# An antibody Fv against a GrpB family protein from Mesotoga

The surface covered by this antibody centred on a helix, the loop after it and an adjoining strand, in a GrpB family protein from Mesotoga. Every structure and binding effect here was computed rather than measured.

The target sequence: MRGKPVIVEEYSTAWPRLFKEEAERISASLNELQKTIEHIGSTAVPGLQAKPVIDIMIGVSSLEQADSCVPSIERTGYLYSPEHEDSMPERRYFERSGSEIYYHVHMVVFGSKFWKEHIFFRNYLR

The starting Fv: VH: EVQLQESGTELVKPGASVKISCKASGYTFTYYNMHWVKQRPEQGLEWIGYINPSSGSTKYNEKFKVKATLTADQSSSTAYMQLNSLTSEDSAVYFCKRRTLESGEPDYWGQGTTLTVSS VL: DIELTQSPSSLSASLGGKVTITCKASQDIYDVLGWYQHKPGKGPRLLIHYASELQPGIPSRFRGSGSGRDYSFSISNLEGGDIATYYCLQFFDGFTFGGGTKLEIK

Predicted structure:
């Protein structure tokens, strides 16, 4: 992953579209293994200033299923980053840099605490 | 606007084959699996299977594995279901249905194709 | 293959009343279940997704609950427009519809 400085920007109406296009690419590679793909984080809240990071949360049936999806996610151009799993064992994490936007994928068990908290927080702010 | 347009009503004889179409518009066809569902008034709804239009990969309900063949044509954004060796049990309404990505996203179905198998 | 046992197969209820339909899966499906309304001559209509999430535009008198293998769907304050057949659908592994519940208003 390249460590570019990331600056808070005004809300961009392109962020929902960029999420949708990326979710479509990822979903095609997972072939029904994902239960849902959600836009989360600050860029998922219309009108909110945010660093230009598209946070994508993928709900799966188990962490074992998440592990089985790693090759498929990597084939779409993501880098699997397991080094944080000691502190966050409930998540599998991936990163990809676009030309002007960063993408983070959080693969978690659907309906888990992580999933519920991020969905509720996003929906509350919307 | 996402639309799924199915082929029209079919009247066929027992033993024949039929190919039902589902033309997609308003989205990128290859990014979403297409599902097929059989509906009979007294037997309810039954899932037949799906196709991944980008890879051609399919999955079938075991009940329909021999009866149905799912294909897709990327150039026309059209999914197809062929039903073989038709009997009266195949008389039904057949729906195509697009995979939903996100919670809260609308659920997209074709209008249904009525197939009648009679001598 | 995941089986869904939906009960009852038919219901008769009064306007303004409440009905409850159950759906039991042959294994855990982790809330990966939807509830559909189907009226003759129309395509199925999704009411509840992921066991309990009400779809946009669906009245809150429709409600879903449950977890694991055991799921419930209820309709409160029944209206004539609720006459339909209702189905659960699991989409955890493949797709399986429940057998359906025909609702009549007497």
């Amino acid at each position: 992953m390249r460590g570019k400085p990331v600056i808070v920007e005004e809300y961009s109406t392109a962020w929902p579209r960029l999420f949708k296009e990326e979710a479509e690419r990822i979903s095609a590679s997972l072939n029904e293994l994902q239960k849902t793909i959600e836009h989360i984080g600050s860029t998922a809240v219309p009108g909110l200033q945010a660093k230009p990071v598209i946070d994508i949360m993928i709900g799966v049936s188990s962490l074992e299923q998440a592990d089985s999806c790693v090759p498929s996610i990597e084939r779409t151009g993501y880098l699997y980053s397991p080094e944080h799993e000691d502190s966050m064992p409930e998540r599998r994490y991936f990163e990809r840099s676009g030309s002007e936007i960063y993408y983070h994928v959080h693969m978690v068990v659907f309906g888990s605490k992580f999933w519920k908290e991020h969905i509720f927080f996003r929906n509350y702010l919307r | 606007e996402v639309q799924l347009q199915e082929s029209g009503t079919e009247l066929v004889k027992p033993g024949a084959s039929v190919k039902i179409s589902c033309k997609a518009s308003g989205y990128t066809f290859t990014y979403y699996n297409m599902h097929w569902v059989k509906q009979r008034p007294e037997q309810g709804l039954e899932w037949i299977g799906y196709i991944n239009p980008s890879s051609g990969s399919t999955k079938y309900n075991e009940k329909f594995k021999v009866k149905a063949t799912l294909t897709a044509d990327q150039s026309s954004s059209t999914a197809y279901m062929q039903l073989n060796s038709l009997t009266s049990e195949d008389s039904a309404v057949y729906f195509c249905k697009r995979r939903t990505l996100e919670s809260g996203e609308p659920d997209y179905w074709g209008q249904g194709t009525t197939l009648t198998v009679s001598s | 293959d995941i089986e869904l046992t939906q009960s009852p197969s038919s219901l008769s209820a009064s306007l303004g009343g409440k009905v409850t339909i159950t759906c039991k899966a042959s294994q855990d499906i982790y809330d990966v279940l939807g509830w559909y309304q189907h009226k003759p001559g129309k395509g199925p209509r999704l009411l509840i997704h992921y066991a309990s999430e009400l779809q946009p535009g669906i009245p809150s008198r429709f409600r879903g609950s449950g977890s694991g293998r055991d799921y419930s769907f209820s309709i409160s304050n029944l209206e004539g427009g609720d006459i339909a057949t209702y189905y659960c659908l699991q989409f955890f592994d493949g797709f399986t519809f429940g057998g359906g519940t025909k609702l009549e208003i007497k």

H: and L: mark the antibody's heavy and light chains, each numbered sequentially; residues without a prefix belong to the target. Each round tested a change against the template, the best design up to that point.

## The helix and the loop beyond it

We began in CDR-H3 with H:L101K. The leucine lay against K20, A23 and E24 on the helix, while its backbone hydrogen-bonded to T36 and I37. For binding, the change was predicted to be very harmful. No reliable pose emerged. A charge probably suited this snug spot poorly, especially beside K20.

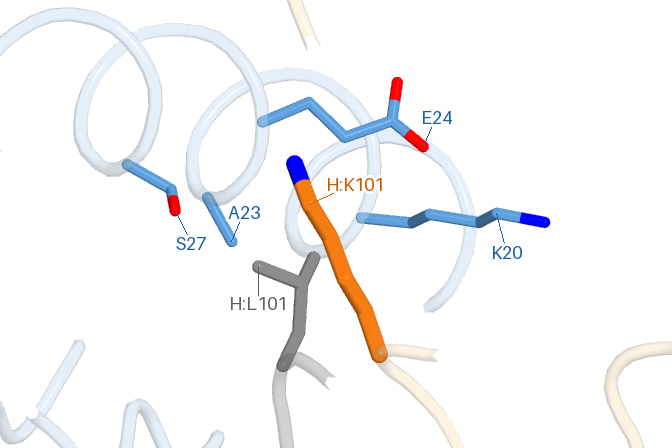
H:L101K near K20, A23, E24 and S27, with the old side chain gray, the new one orange and target residues blue, as in all the close-ups. These views use one predicted model apiece and draw its polar contacts as dashes; only those that persist from model to model count as bonds in the text.

Next came H:Y50F in CDR-H2, where the tyrosine rested on E32. Here was the takeaway: predicted binding deteriorated sharply. The complex could not be placed with confidence. Only a hydroxyl had gone, and the tyrosine's contacts did not explain so large an effect.

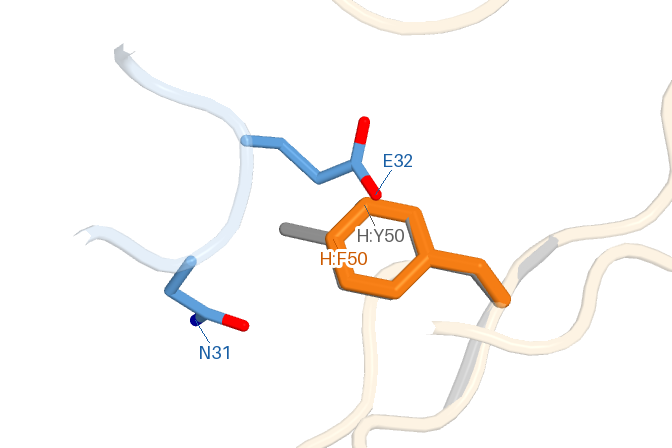
H:Y50F laid onto the earlier pose, with N31 and E32.

H:Y31F made the same swap in CDR-H1, on a ring that leaned against E24. Against the template, this variant won on predicted affinity and was carried forward. Phenylalanine kept the E24 contact, although the H:S103 backbone lost its hydrogen bond to E38. The ring seemed sufficient here, but the reason for the gain was unclear.

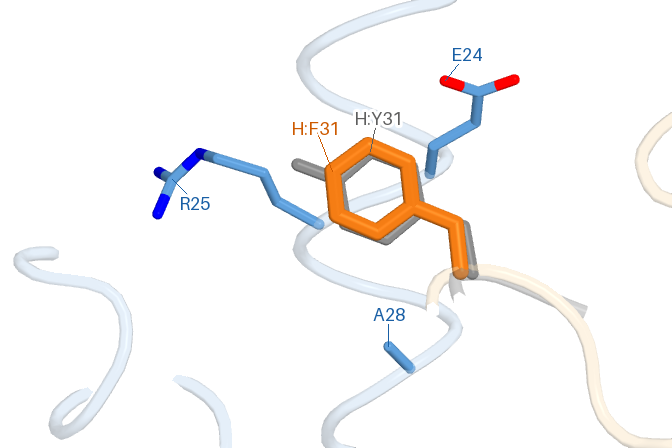
H:Y31F with E24, R25 and A28.

H:L101Y returned to the leucine nestled against K20, A23 and E24. Its computed effect on binding was severely harmful. There was no dependable pose to inspect; a large ring with a polar tip may have been hard to accommodate in this arrangement.

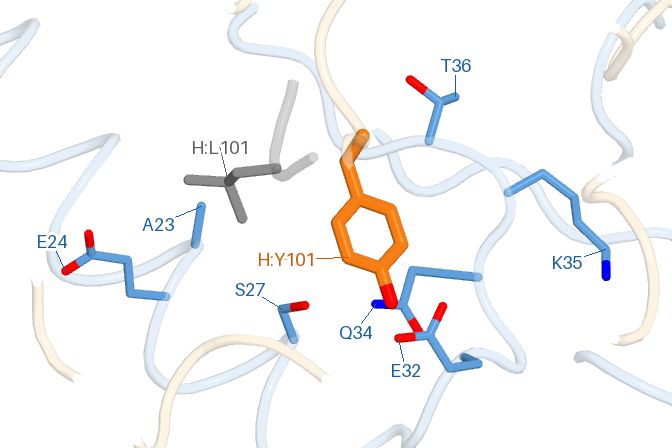
H:L101Y laid onto the earlier pose, among residues including A23, E24, S27 and T36.

H:Y50Q replaced a tyrosine that now touched E32 and hydrogen-bonded to the N31 backbone. The takeaway was a steep fall in predicted binding. Its placement was uncertain. Glutamine could offer hydrogen bonds, but perhaps not the broad, rigid face of a ring.

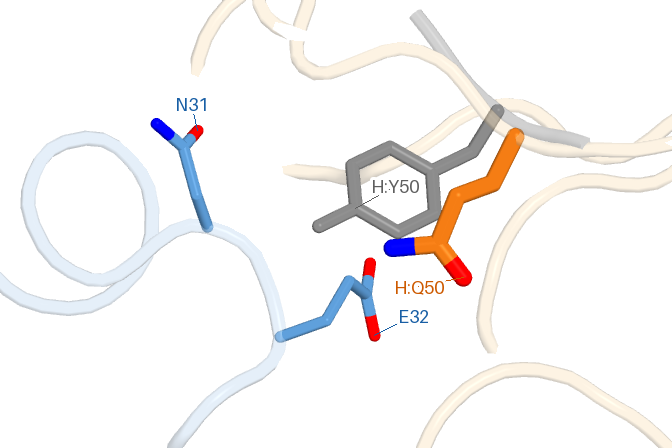
H:Y50Q laid onto the earlier pose, with N31 and E32.

## The light-chain rim and the central loop

L:E53D shortened a CDR-L2 glutamate that only grazed W115. The variant roughly tied with the template on modelled affinity and was set aside. Aspartate made no lasting contact. Backbone hydrogen bonds appeared at H:L101 and H:S103, while H:R99 lost its packing on Q34 and L:F91 its bond to K35. This rim position probably contributed little.

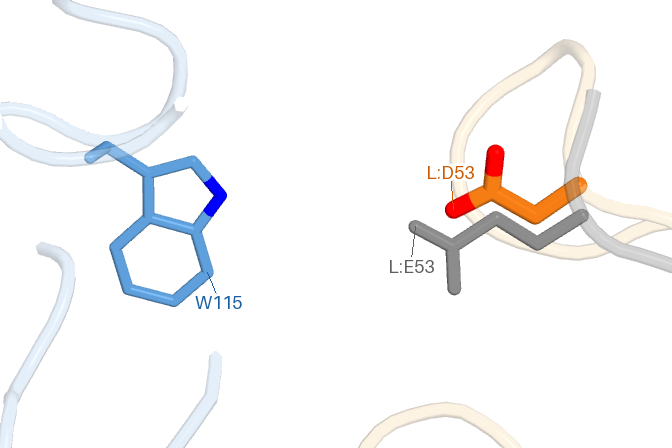
L:E53D with W115.

H:R99Q altered a CDR-H3 arginine that formed a salt bridge with E32, lay against E32 and Q34, and hydrogen-bonded to the Q34 backbone. For predicted binding, the change was beneficial, and it joined the template. Glutamine merely brushed S27 and K35, and the pose shifted. H:N33 and H:H35 let go of E32, while new hydrogen bonds linked the H:F31 backbone to S27, H:N52 to the L30 backbone, and H:S55 to N31. Removing the long, charged side chain apparently allowed a better seating, worth more than the salt bridge.

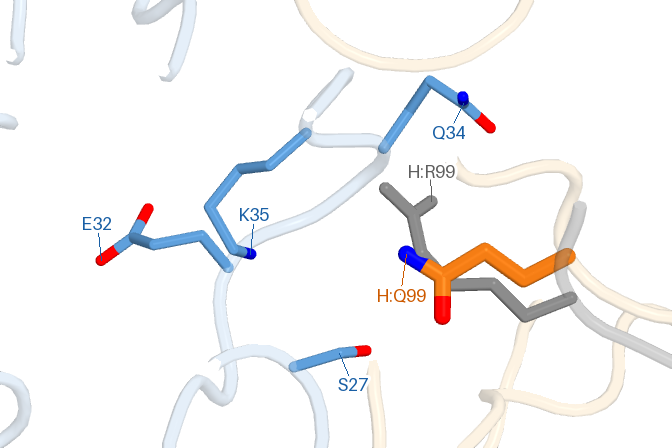
H:R99Q with S27, E32, Q34 and K35.

H:N52I changed the CDR-H2 asparagine that hydrogen-bonded to N31 and the L30 backbone. The takeaway: computed binding weakened. Isoleucine lay against N31 and E32, H:S54 took over from H:S55 in bonding to N31, and H:S57 and H:L101 lost some packing. A hydrocarbon side chain could not replace the amide's hydrogen bonds, which likely mattered on this polar loop.

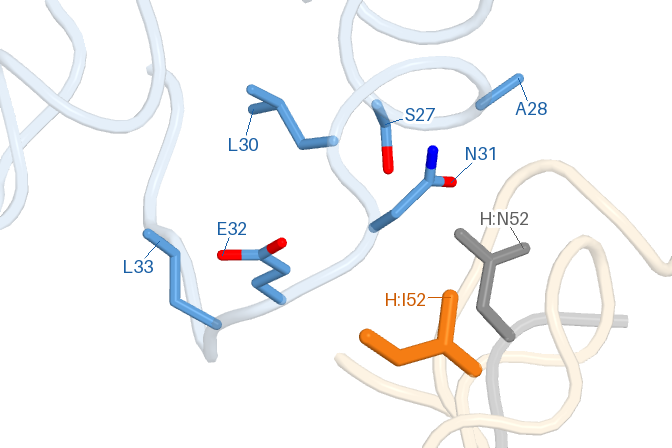
H:N52I among residues including L30, N31 and E32.

## The helix face and the strand

H:F31R replaced the ring resting on E24 and A28, at a position whose backbone bonded to S27. Against the template, it lost heavily on predicted affinity. No convincing pose was found. Although E24 offered an opposite charge, the site seemed to prefer an aromatic face, and nearby R25 may have repelled arginine.

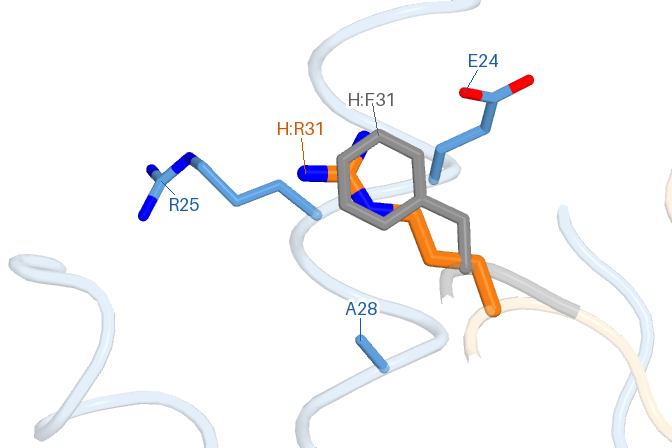
H:F31R with E24, R25 and A28.

Next door, H:Y32L changed a tyrosine that both pressed on E24 and hydrogen-bonded to it. For binding, this was predicted to be highly damaging. Leucine only skimmed E24 and S27. H:N52 lost its bond to L30, and H:S57 and H:L101 slipped off N31 and S27, respectively. The tyrosine probably steadied the wider interface, though ring and hydroxyl were not tested separately.

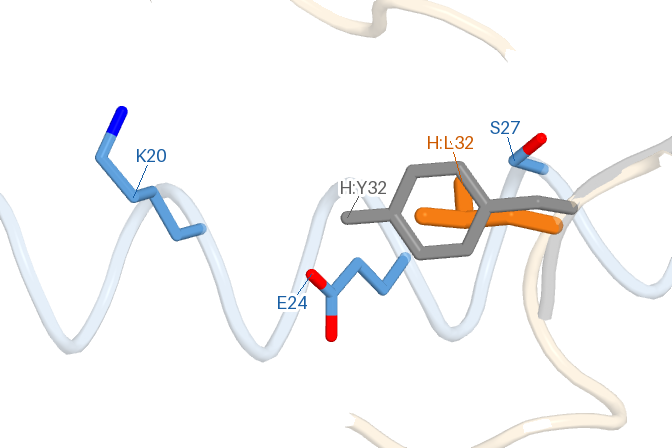
H:Y32L with K20, E24 and S27.

L:Y50H altered a CDR-L2 tyrosine that hydrogen-bonded to T36 and E38 and sat against T36 and W115. The takeaway: predicted binding held about steady, and the template stayed. Histidine kept just a faint touch on T36. New contacts, a hydrogen bond from H:Y32 to K20 and packing of H:Y50 on E32, may have compensated.

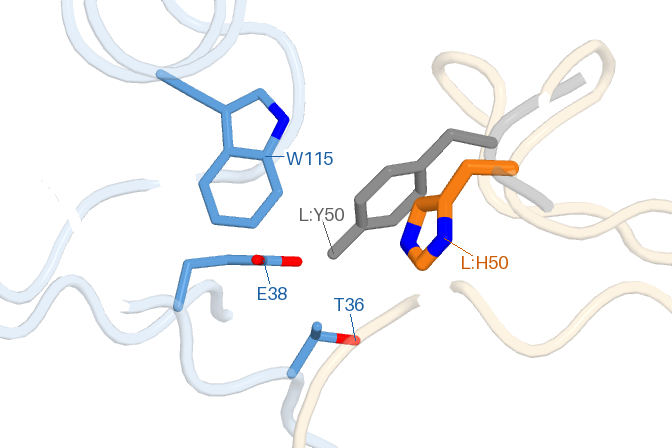
L:Y50H with T36, E38 and W115.

H:L101S changed the leucine that now lay on E24 and S27, its backbone paired with I37. The variant fell far behind the template on modelled affinity. It yielded no trustworthy pose. Serine retained the backbone groups but presumably offered too little nonpolar surface to hold them in place.

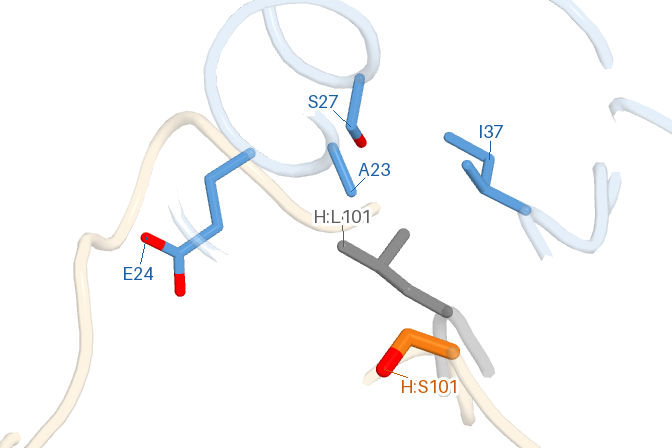
H:L101S laid onto the earlier pose, with A23, E24, S27 and I37.

## Around the loop and back to the helix

H:N33D concerned a CDR-H1 asparagine with no steady target contact since the pose shifted. For binding, it was predicted to be strongly beneficial, and it entered the template. Aspartate settled against K35 and formed a salt bridge. H:Q99 now touched K35 and bonded to its backbone, and H:Y50 packed on E32, although L:Y50 lost its bond to T36. An idle amide had become a complementary charge, probably anchoring the loop.

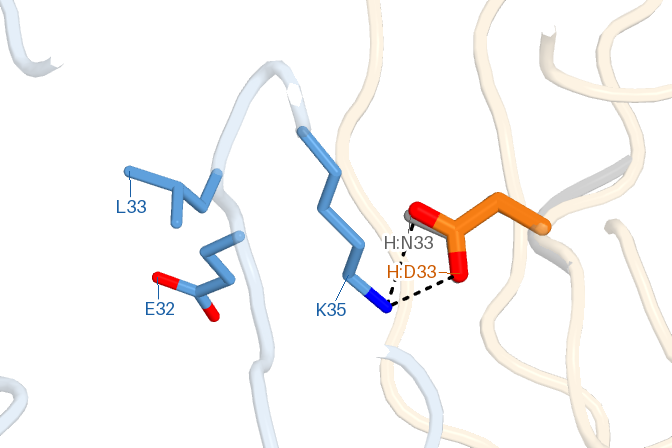
H:N33D with E32, L33 and K35.

H:L101F revisited the leucine, still against E24 and S27 and paired with I37. The takeaway was little change in computed binding, so leucine stayed. Phenylalanine preserved those contacts and also reached K20, A23 and the I37 residue's surface, while H:Y32 packed on K20. Nonpolar bulk seemed acceptable, though extra contact brought no gain. Tyrosine had been tested before the pose shifted, so its hydroxyl could not alone be blamed.

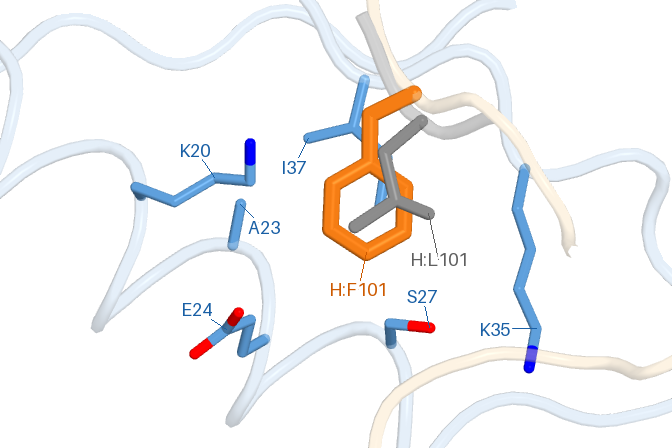
H:L101F among residues including K20, A23, E24, S27 and I37.

H:Y50W replaced the tyrosine lying on E32 and now bonding to the L33 backbone. It roughly tied on predicted affinity and was not kept. Tryptophan held the E32 contact without that bond, and the L:F91 backbone gained one to Q34. A large ring with a polar group might be what tyrosine and tryptophan shared, though phenylalanine and glutamine had been tested on earlier templates.

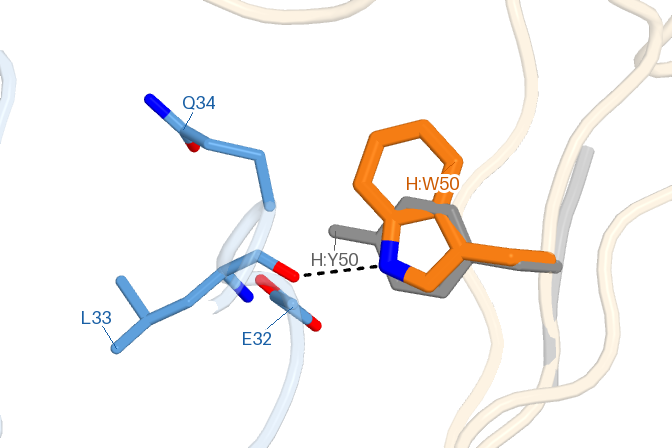
H:Y50W with E32, L33 and Q34.

## The whole interface

The best design combined H:Y31F, H:R99Q and H:N33D. It had a confidently modelled interface and far better predicted binding than the start.

Its sequence: VH: EVQLQESGTELVKPGASVKISCKASGYTFTFYDMHWVKQRPEQGLEWIGYINPSSGSTKYNEKFKVKATLTADQSSSTAYMQLNSLTSEDSAVYFCKRQTLESGEPDYWGQGTTLTVSS VL: DIELTQSPSSLSASLGGKVTITCKASQDIYDVLGWYQHKPGKGPRLLIHYASELQPGIPSRFRGSGSGRDYSFSISNLEGGDIATYYCLQFFDGFTFGGGTKLEIK

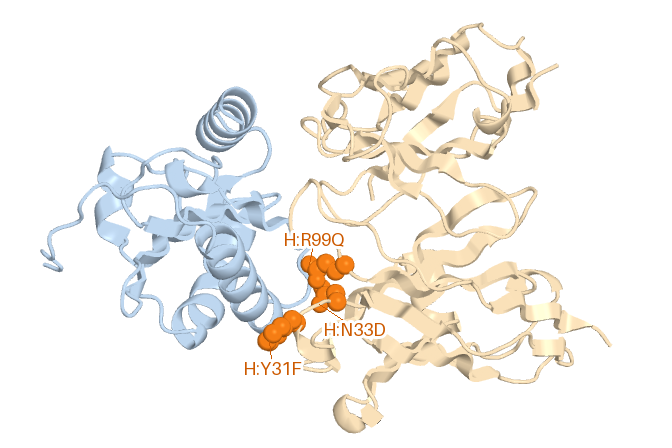
The final complex, with the target pale blue, the binder pale orange and the side chains that differ from the start as orange spheres.

So what did this target want? Along the helix, the predictions favored phenylalanine at H:31 and tyrosine at H:32 against E24, with leucine or phenylalanine at H:101, whose backbone paired with I37. On the loop, they favored asparagine at H:52 for hydrogen bonds, tyrosine or tryptophan at H:50 over E32, and glutamine at H:99 with aspartate at H:33 around K35. That aspartate was tested only with the glutamine already present.

H:E102 and H:S103 also reached R122 but were never varied, while L:50 and L:53 tolerated the substitutions tried. The predictions argued against positive charge at H:31 or H:101, serine or tyrosine at H:101, aliphatic replacements at H:32 or H:52, and phenylalanine or glutamine at H:50.